Scientist: The starting design is a nanobody against a mannose-6-phosphate isomerase of the cupin superfamily.

Target: MADDTTTQRAIRREDWSETPGEWHGEVQGFGGEVSLIFVRAEPGKGPRLHSHPYPETFIVRAGRALYTIGDREIEAGPGEILVVPAGVPHKFRSLGPEVLESIDIHASERFITDWLE

Starting nanobody: QVQLQESGGGLVQAGGSLRLSCAASGTIQDFHDLGWYRQAPGKERELVAGIDIFDNENYADSVKSRFTISRDNAKNTVYLQMNSLKPEDTAVYYCAAREPGARKYGYWGQGTQVTVSS

This is the structural model for those sequences.
Amino acid sequence: MADDTTTQRAIRREDWSETPGEWHGEVQGFGGEVSLIFVRAEPGKGPRLHSHPYPETFIVRAGRALYTIGDREIEAGPGEILVVPAGVPHKFRSLGPEVLESIDIHASERFITDWLE
Amino acid sequence: QVQLQESGGGLVQAGGSLRLSCAASGTIQDFHDLGWYRQAPGKERELVAGIDIFDNENYADSVKSRFTISRDNAKNTVYLQMNSLKPEDTAVYYCAAREPGARKYGYWGQGTQVTVSS
């Protein structure tokens, strides 16, 4: 929904970060045709199975995770990129021992999630 | 439109346990953060425990290892298990929820009183 929240300035870490010094939070509705989640998942943690009506891209920054995308399981670590097509059920789980940090790009200005579990 | 209602508060002796419940009128799966805050008389409201969409849990230092947050999505309910209670845990406890992308918790319950006597 368009309004005055569109900005011509940088979006600062304090505008999206839940914890100072950590890459953990989310932001949407900033006019960039995407929404972002800065994932921080402790070992063994991760979202339940879900889908979106748009594609989703994961960029792993730190740690390792097991991604379930449709019928396939894919392990990924730092520097690796995964893409989930629109409508495809997916989840992931941080493998540890390091915390998983990734940038999660939703190809939509707003988060839309259909939780399957 | 989502409403949150706490229950389970009361009077308990130090060292005792209580379990708080927070019933939601809508689905709690749609919130990115669910949490429990508390406010003692004359003090600012503080986060006690939180749980996110990845099931990461976070706790105030003062309650670590004593309190446990959990949720039951089928019952639209968030819980706070409080063990080894101390008089300094005396406060009104609030359930709260934050929408995706919001900077602040936008949904709050009415609160439930917890009183820990020595």

How does it sit?

Colleague: Every structure and outcome here is predicted rather than measured. Numbering runs sequentially along each chain, without an antibody scheme.

In CDR1, Gln29 rests on target Trp115 and His32 hydrogen-bonds to target Glu26. In CDR2, Phe54 occupies a hydrophobic patch formed by target Ile37, Val39, Gly46, Pro47 and Phe92. CDR3 faces an acidic surface, where its Arg98 pairs with target Glu18 and Glu26.

Scientist: What does Asp55Ala in CDR2 do?

Colleague: It ranks about the same, so the start remains our template, the best design so far. Alanine loses the salt bridge to target Arg48 but keeps the backbone hydrogen bond to target Lys45, suggesting that the bridge adds little.

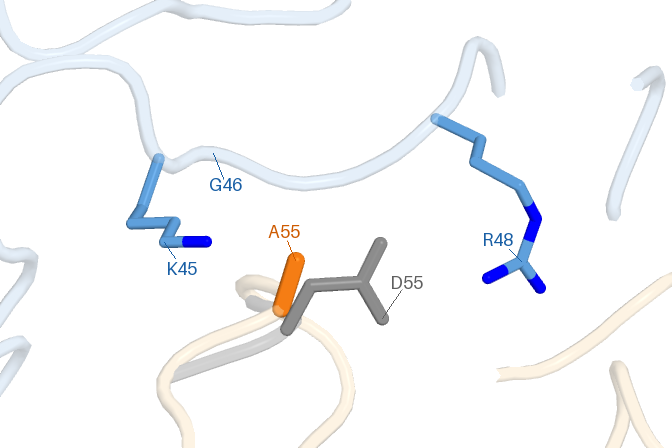
Asp55Ala near target Lys45, Gly46 and Arg48, with the old side chain gray, the new one orange and target residues blue. In every panel, a dashed line is a polar contact in that particular model; the text goes by what most predictions agree on, which may be fewer bonds.

Scientist: And Arg98Tyr with Arg103Val in CDR3?

Colleague: That variant ranks worse. Arg98 bridges the two target glutamates, and Arg103 hydrogen-bonds to the backbone of target Asp15. The variant cannot be placed reliably, but removing positive charges plausibly suits this acidic surface poorly.

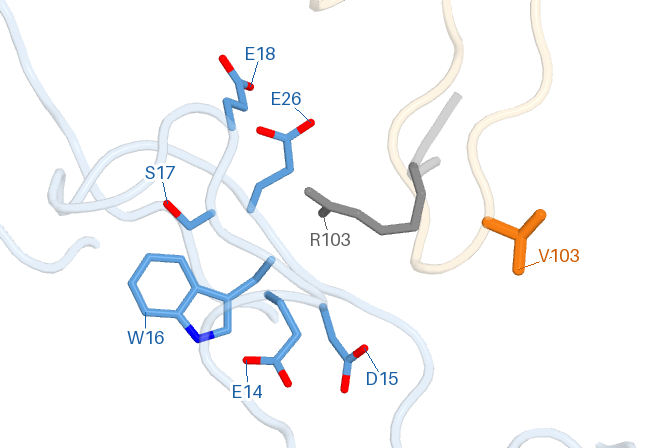
Arg103Val, laid onto the template's pose, near target Asp15, Glu18 and Glu26.

Scientist: What about Glu57Lys in CDR2 with Glu99Asp in CDR3?

Colleague: It is far inferior by the score. Glu57 only grazes target Lys45, as Glu99 does target Glu26. Lysine might repel Lys45, but the variant's position is uncertain, and such faint contacts don't explain so large a drop.

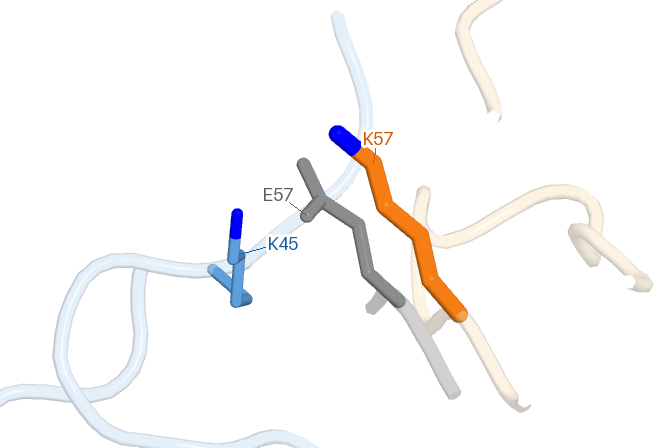
Glu57Lys beside target Lys45.

Scientist: How do Pro100Met and Arg103Lys in CDR3 fare?

Colleague: They are expected to enhance affinity, and both enter the template. Methionine keeps proline's contact with target Phe111 and backbone hydrogen bond to target Gln28, while also lying against target Glu26. Lys103 gives up arginine's hold on target Asp15. The longer nonpolar side chain at 100 may fit better, though neither replacement is isolated.

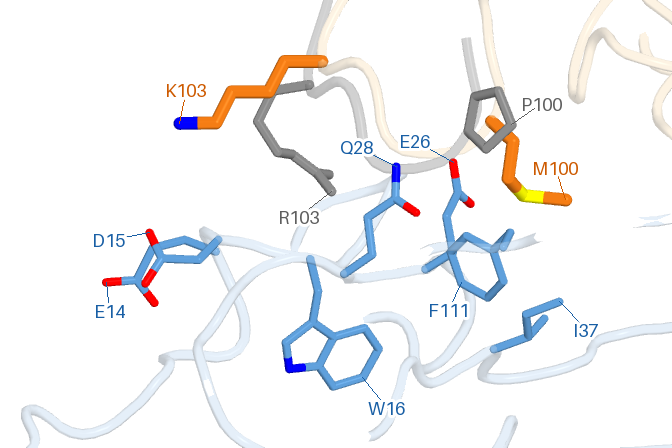
Pro100Met and Arg103Lys with target Asp15, Glu26, Gln28 and Phe111.

Scientist: Phe54Met with Glu57Lys, both in CDR2?

Colleague: This is expected to be a weaker binder. Methionine stays on the hydrophobic patch but loses target Ile37 and the backbone hydrogen bond with target Gly46. Position 57 loses a salt bridge that this template makes with target Lys45. Binder Asp55 and Asn56 also lose polar contacts, suggesting a loosened loop.

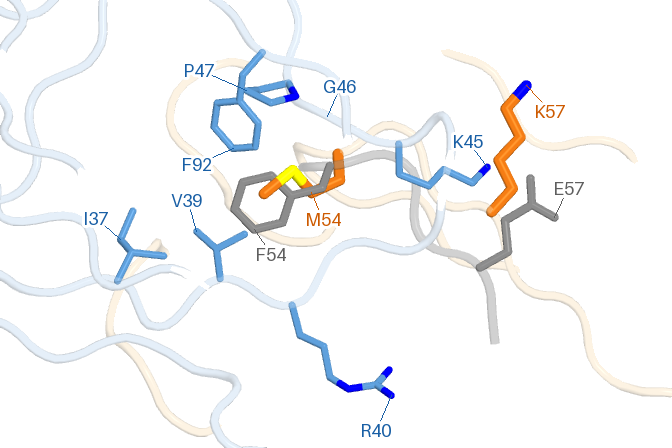
Phe54Met and Glu57Lys with target Ile37, Lys45, Gly46 and Phe92.

Scientist: What happens with His32Arg in CDR1 and Gly101Ser in CDR3?

Colleague: The pair ranks worse. Arginine trades histidine's hydrogen bond to target Glu26 for a salt bridge and also bonds to target His24. Serine, however, loses glycine's backbone hydrogen bond to Glu26. Crowding there may outweigh the gains.

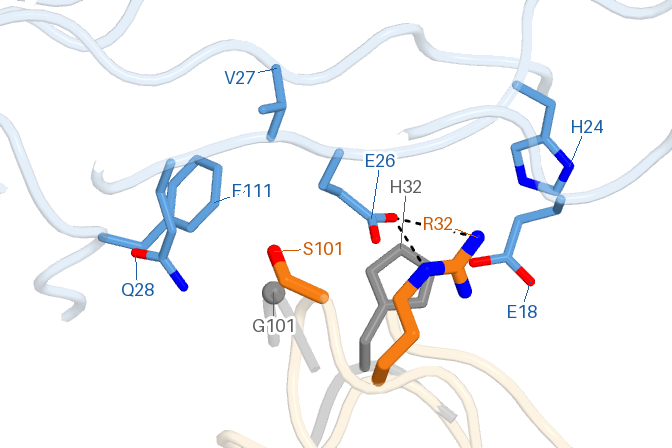
His32Arg and Gly101Ser around target His24, Glu26 and Gln28.

Scientist: And Phe54Trp in CDR2 with Arg98Lys in CDR3?

Colleague: They are expected to reduce affinity sharply. No dependable pose emerges, so the new contacts are unknown. Tryptophan may be too bulky for phenylalanine's patch, and lysine may not span target Glu18 and Glu26 as arginine does.

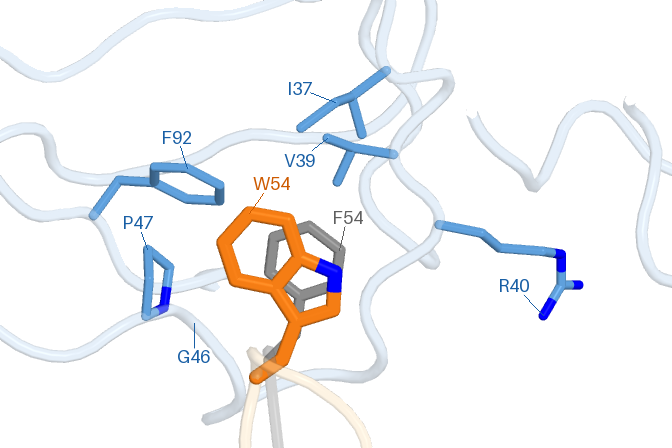
Phe54Trp among target Ile37, Val39, Pro47 and Phe92.

Scientist: What of Asp30Asn in CDR1 with Asn56Glu in CDR2?

Colleague: The ranking is essentially unchanged, and the template stays. Asn30 brushes target Thr113 and Trp115, where aspartate has no stable contact. Glu56 keeps the hydrogen bond to target Glu42's backbone and loses the one to Arg40's, but lies against target Ala41, Glu42 and Lys45, perhaps an even trade.

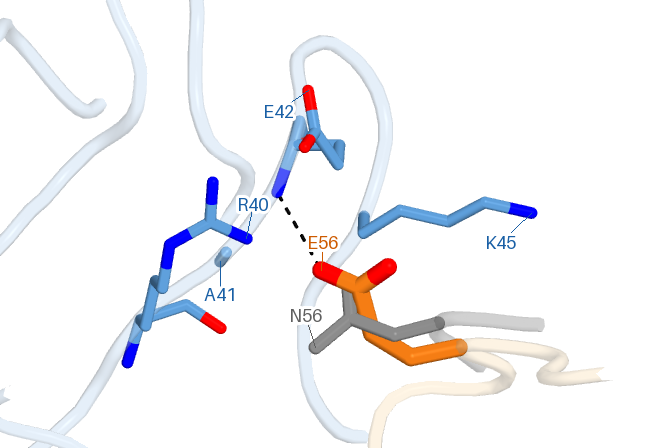
Asn56Glu beside target Arg40, Ala41, Glu42 and Lys45.

Scientist: Asn58Lys in CDR2 with Tyr105Phe in CDR3?

Colleague: This variant is superior by the score and becomes the template. Neither position touches the target consistently before or after, so the contacts don't explain the gain.

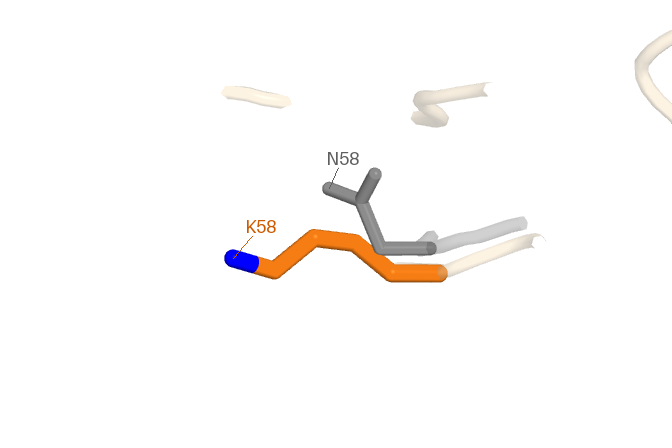
Asn58Lys, with no target residue close enough to draw.

Scientist: How about Gln29Arg in CDR1 with Phe54Leu in CDR2?

Colleague: That ranks far worse. Arginine holds on to target Trp115 but loses glutamine's hydrogen bond to the backbone of target Glu117. Leucine keeps target Gly46 and Pro47 but no longer reaches Val39 or Phe92, so it probably underfills the patch.

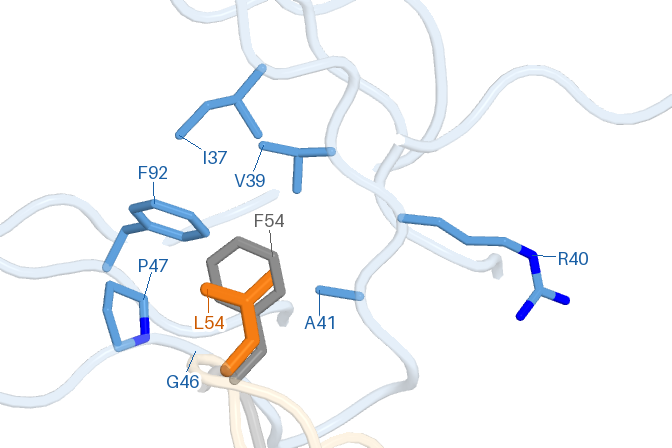
Phe54Leu among target Val39, Gly46, Pro47 and Phe92.

Scientist: What does Met100Asn in CDR3 do alone?

Colleague: It is expected to reduce affinity. In this template methionine nestles against target Glu26, Ile37 and Phe111, whereas asparagine only skims target Glu26 and Gln28. A short polar side chain seems ill suited to this partly hydrophobic spot.

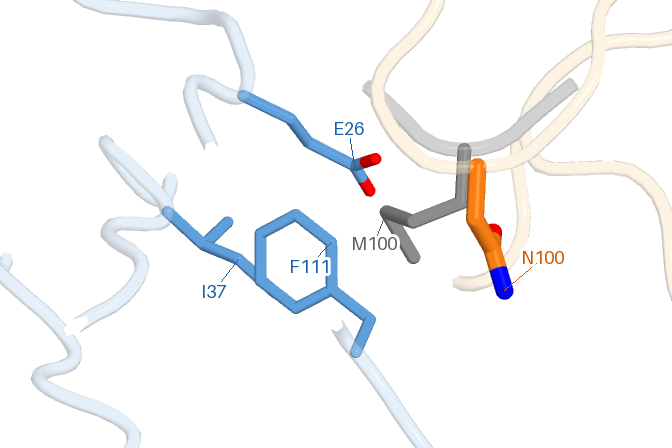
Met100Asn near target Glu26, Ile37 and Phe111.

Scientist: And Phe54Tyr in CDR2 with Arg98Asn in CDR3?

Colleague: By the score, it is inferior. Tyrosine reproduces phenylalanine's contacts, while asparagine loses the salt bridge to target Glu26. That points toward position 98, although tyrosine's hydroxyl could also carry a cost.

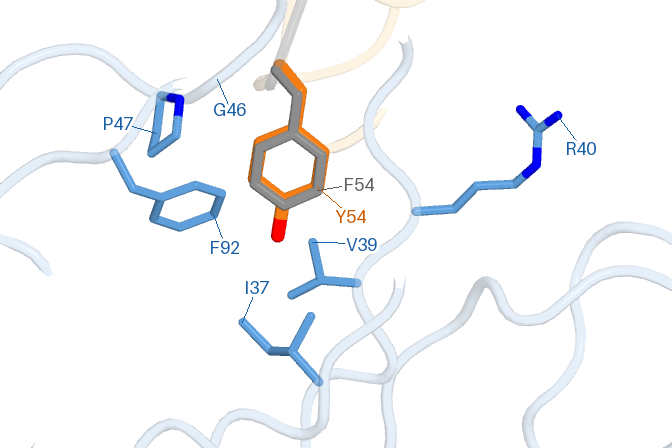
Phe54Tyr among target Val39, Gly46, Pro47 and Phe92.

Scientist: His32Glu in CDR1 with Lys104Ile in CDR3?

Colleague: A weaker binder is expected. Glutamate loses histidine's hydrogen bond to target Glu26 and puts negative charge near both that residue and target Glu18, probably causing repulsion. Position 104 makes no lasting contact either way.

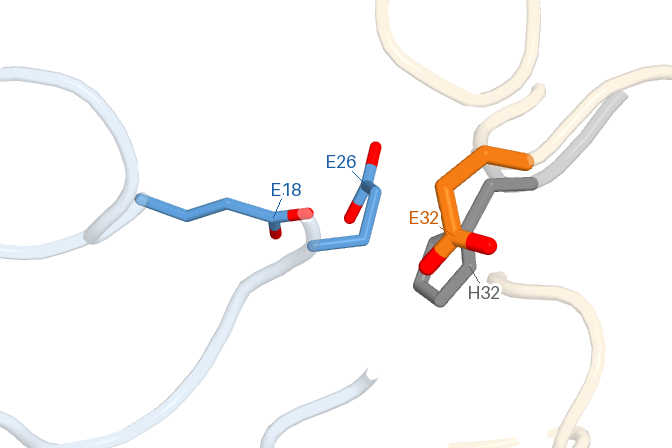
His32Glu near target Glu18 and Glu26.

Scientist: What comes of Ile53Ser in CDR2 with Gly101Tyr in CDR3?

Colleague: It ranks far worse. Ile53 only grazes target Gly46 and Pro47, while Gly101's backbone bonds to target Glu26. The variant has no trustworthy placement, but a large ring may not fit where glycine sits.

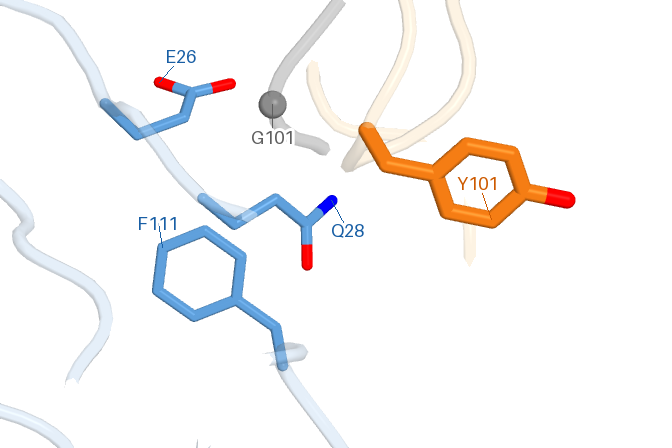
Gly101Tyr near target Glu26, Gln28 and Phe111.

Scientist: What does His32Ala in CDR1 do alone?

Colleague: It is expected to give a stronger binder, and joins the template. Alanine gives up the hydrogen bond to target Glu26 and hardly touches it, while binder Lys103 gains contact with target Ser17 and Glu18. A small side chain here may let CDR3 settle more comfortably.

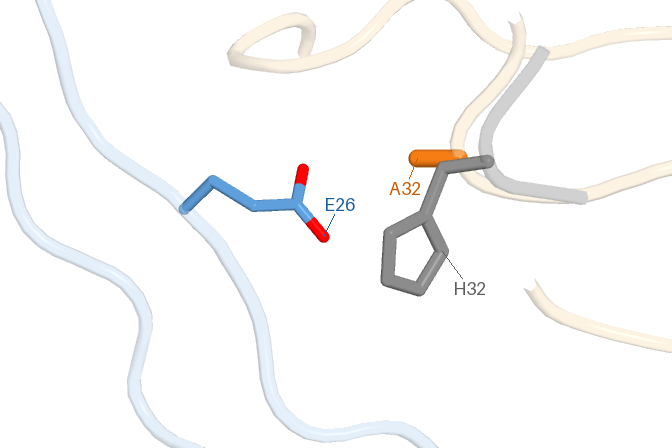
His32Ala beside target Glu26.

Scientist: And Met100Pro with Gly101Tyr in CDR3?

Colleague: Together they are far inferior by the score. Proline loses target Ile37 and the backbone hydrogen bond to target Gln28. Tyrosine leans on Gln28 but loses the backbone bond to target Glu26. Binder Lys103 also leaves target Ser17 and Glu18, and new CDR2 contacts apparently cannot compensate.

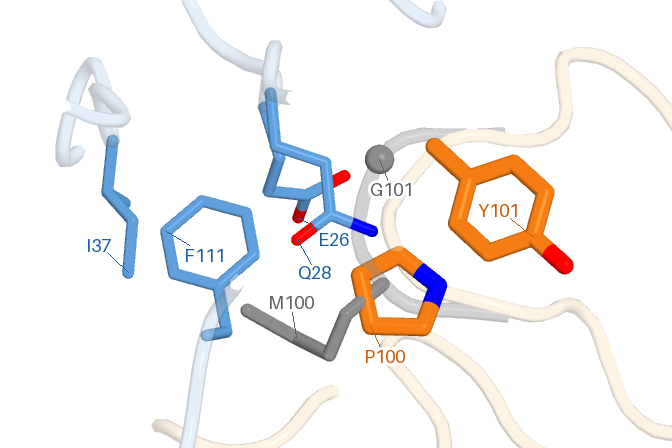
Met100Pro and Gly101Tyr with target Glu26, Gln28, Ile37 and Phe111.

Scientist: How about Gln29Leu in CDR1 with Lys58Asn in CDR2?

Colleague: This variant ranks worse. Leucine keeps target Trp115, but its side chain cannot hydrogen-bond to the backbone of target Glu117. Asn58 loses lysine's faint contact with target Thr19 and Glu22, and binder Met100 slips off target Ile37. Either replacement could be responsible.

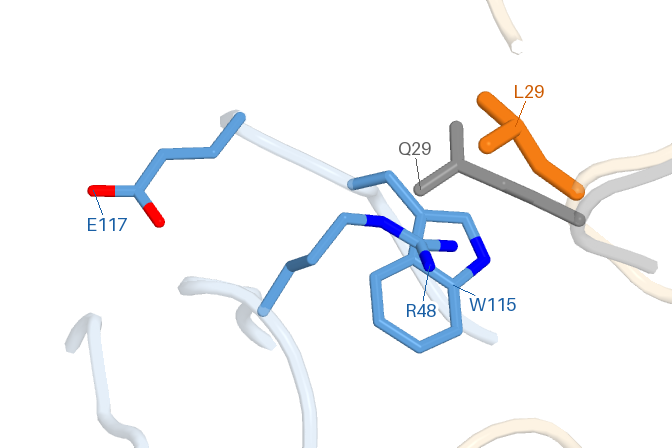
Gln29Leu near target Arg48, Trp115 and Glu117.

Scientist: Which design is best overall?

Colleague: The one carrying His32Ala, Asn58Lys, Pro100Met, Arg103Lys and Tyr105Phe. It ranks far better than the start, and its interface is predicted with moderate confidence.

Its sequence is: QVQLQESGGGLVQAGGSLRLSCAASGTIQDFADLGWYRQAPGKERELVAGIDIFDNEKYADSVKSRFTISRDNAKNTVYLQMNSLKPEDTAVYYCAAREMGAKKFGYWGQGTQVTVSS

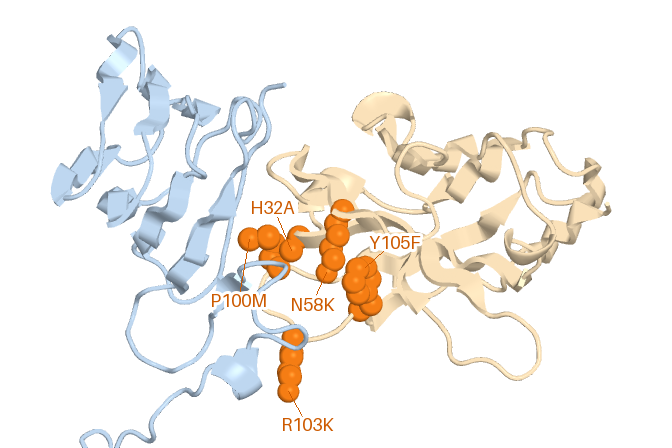
The whole final complex, with the target pale blue, the binder pale orange and side chains that differ from the start as orange spheres.

Scientist: So what does this target want from a binder?

Colleague: The predictions favor two nonpolar anchors: Phe54 against target Val39, Pro47 and Phe92, and Met100 against target Ile37 and Phe111. Around target Glu26, they favor arginine at 98 for a salt bridge, glycine at 101 for a backbone hydrogen bond, and small, neutral alanine at 32. The preferences at 32 and 100 have support from single replacements; the others are inferred from pairs.

At the edges, Gln29 and Asn56 hydrogen-bond to the target's backbone, and Lys103 lies along target residues 14 to 18. Positions 55 and 56 appear to tolerate change.

The predictions argue against variants that resize the ring at 54, shorten and make polar the side chain at 100, remove Arg98, add bulk at 101, or place a charge at 32 or lysine at 57.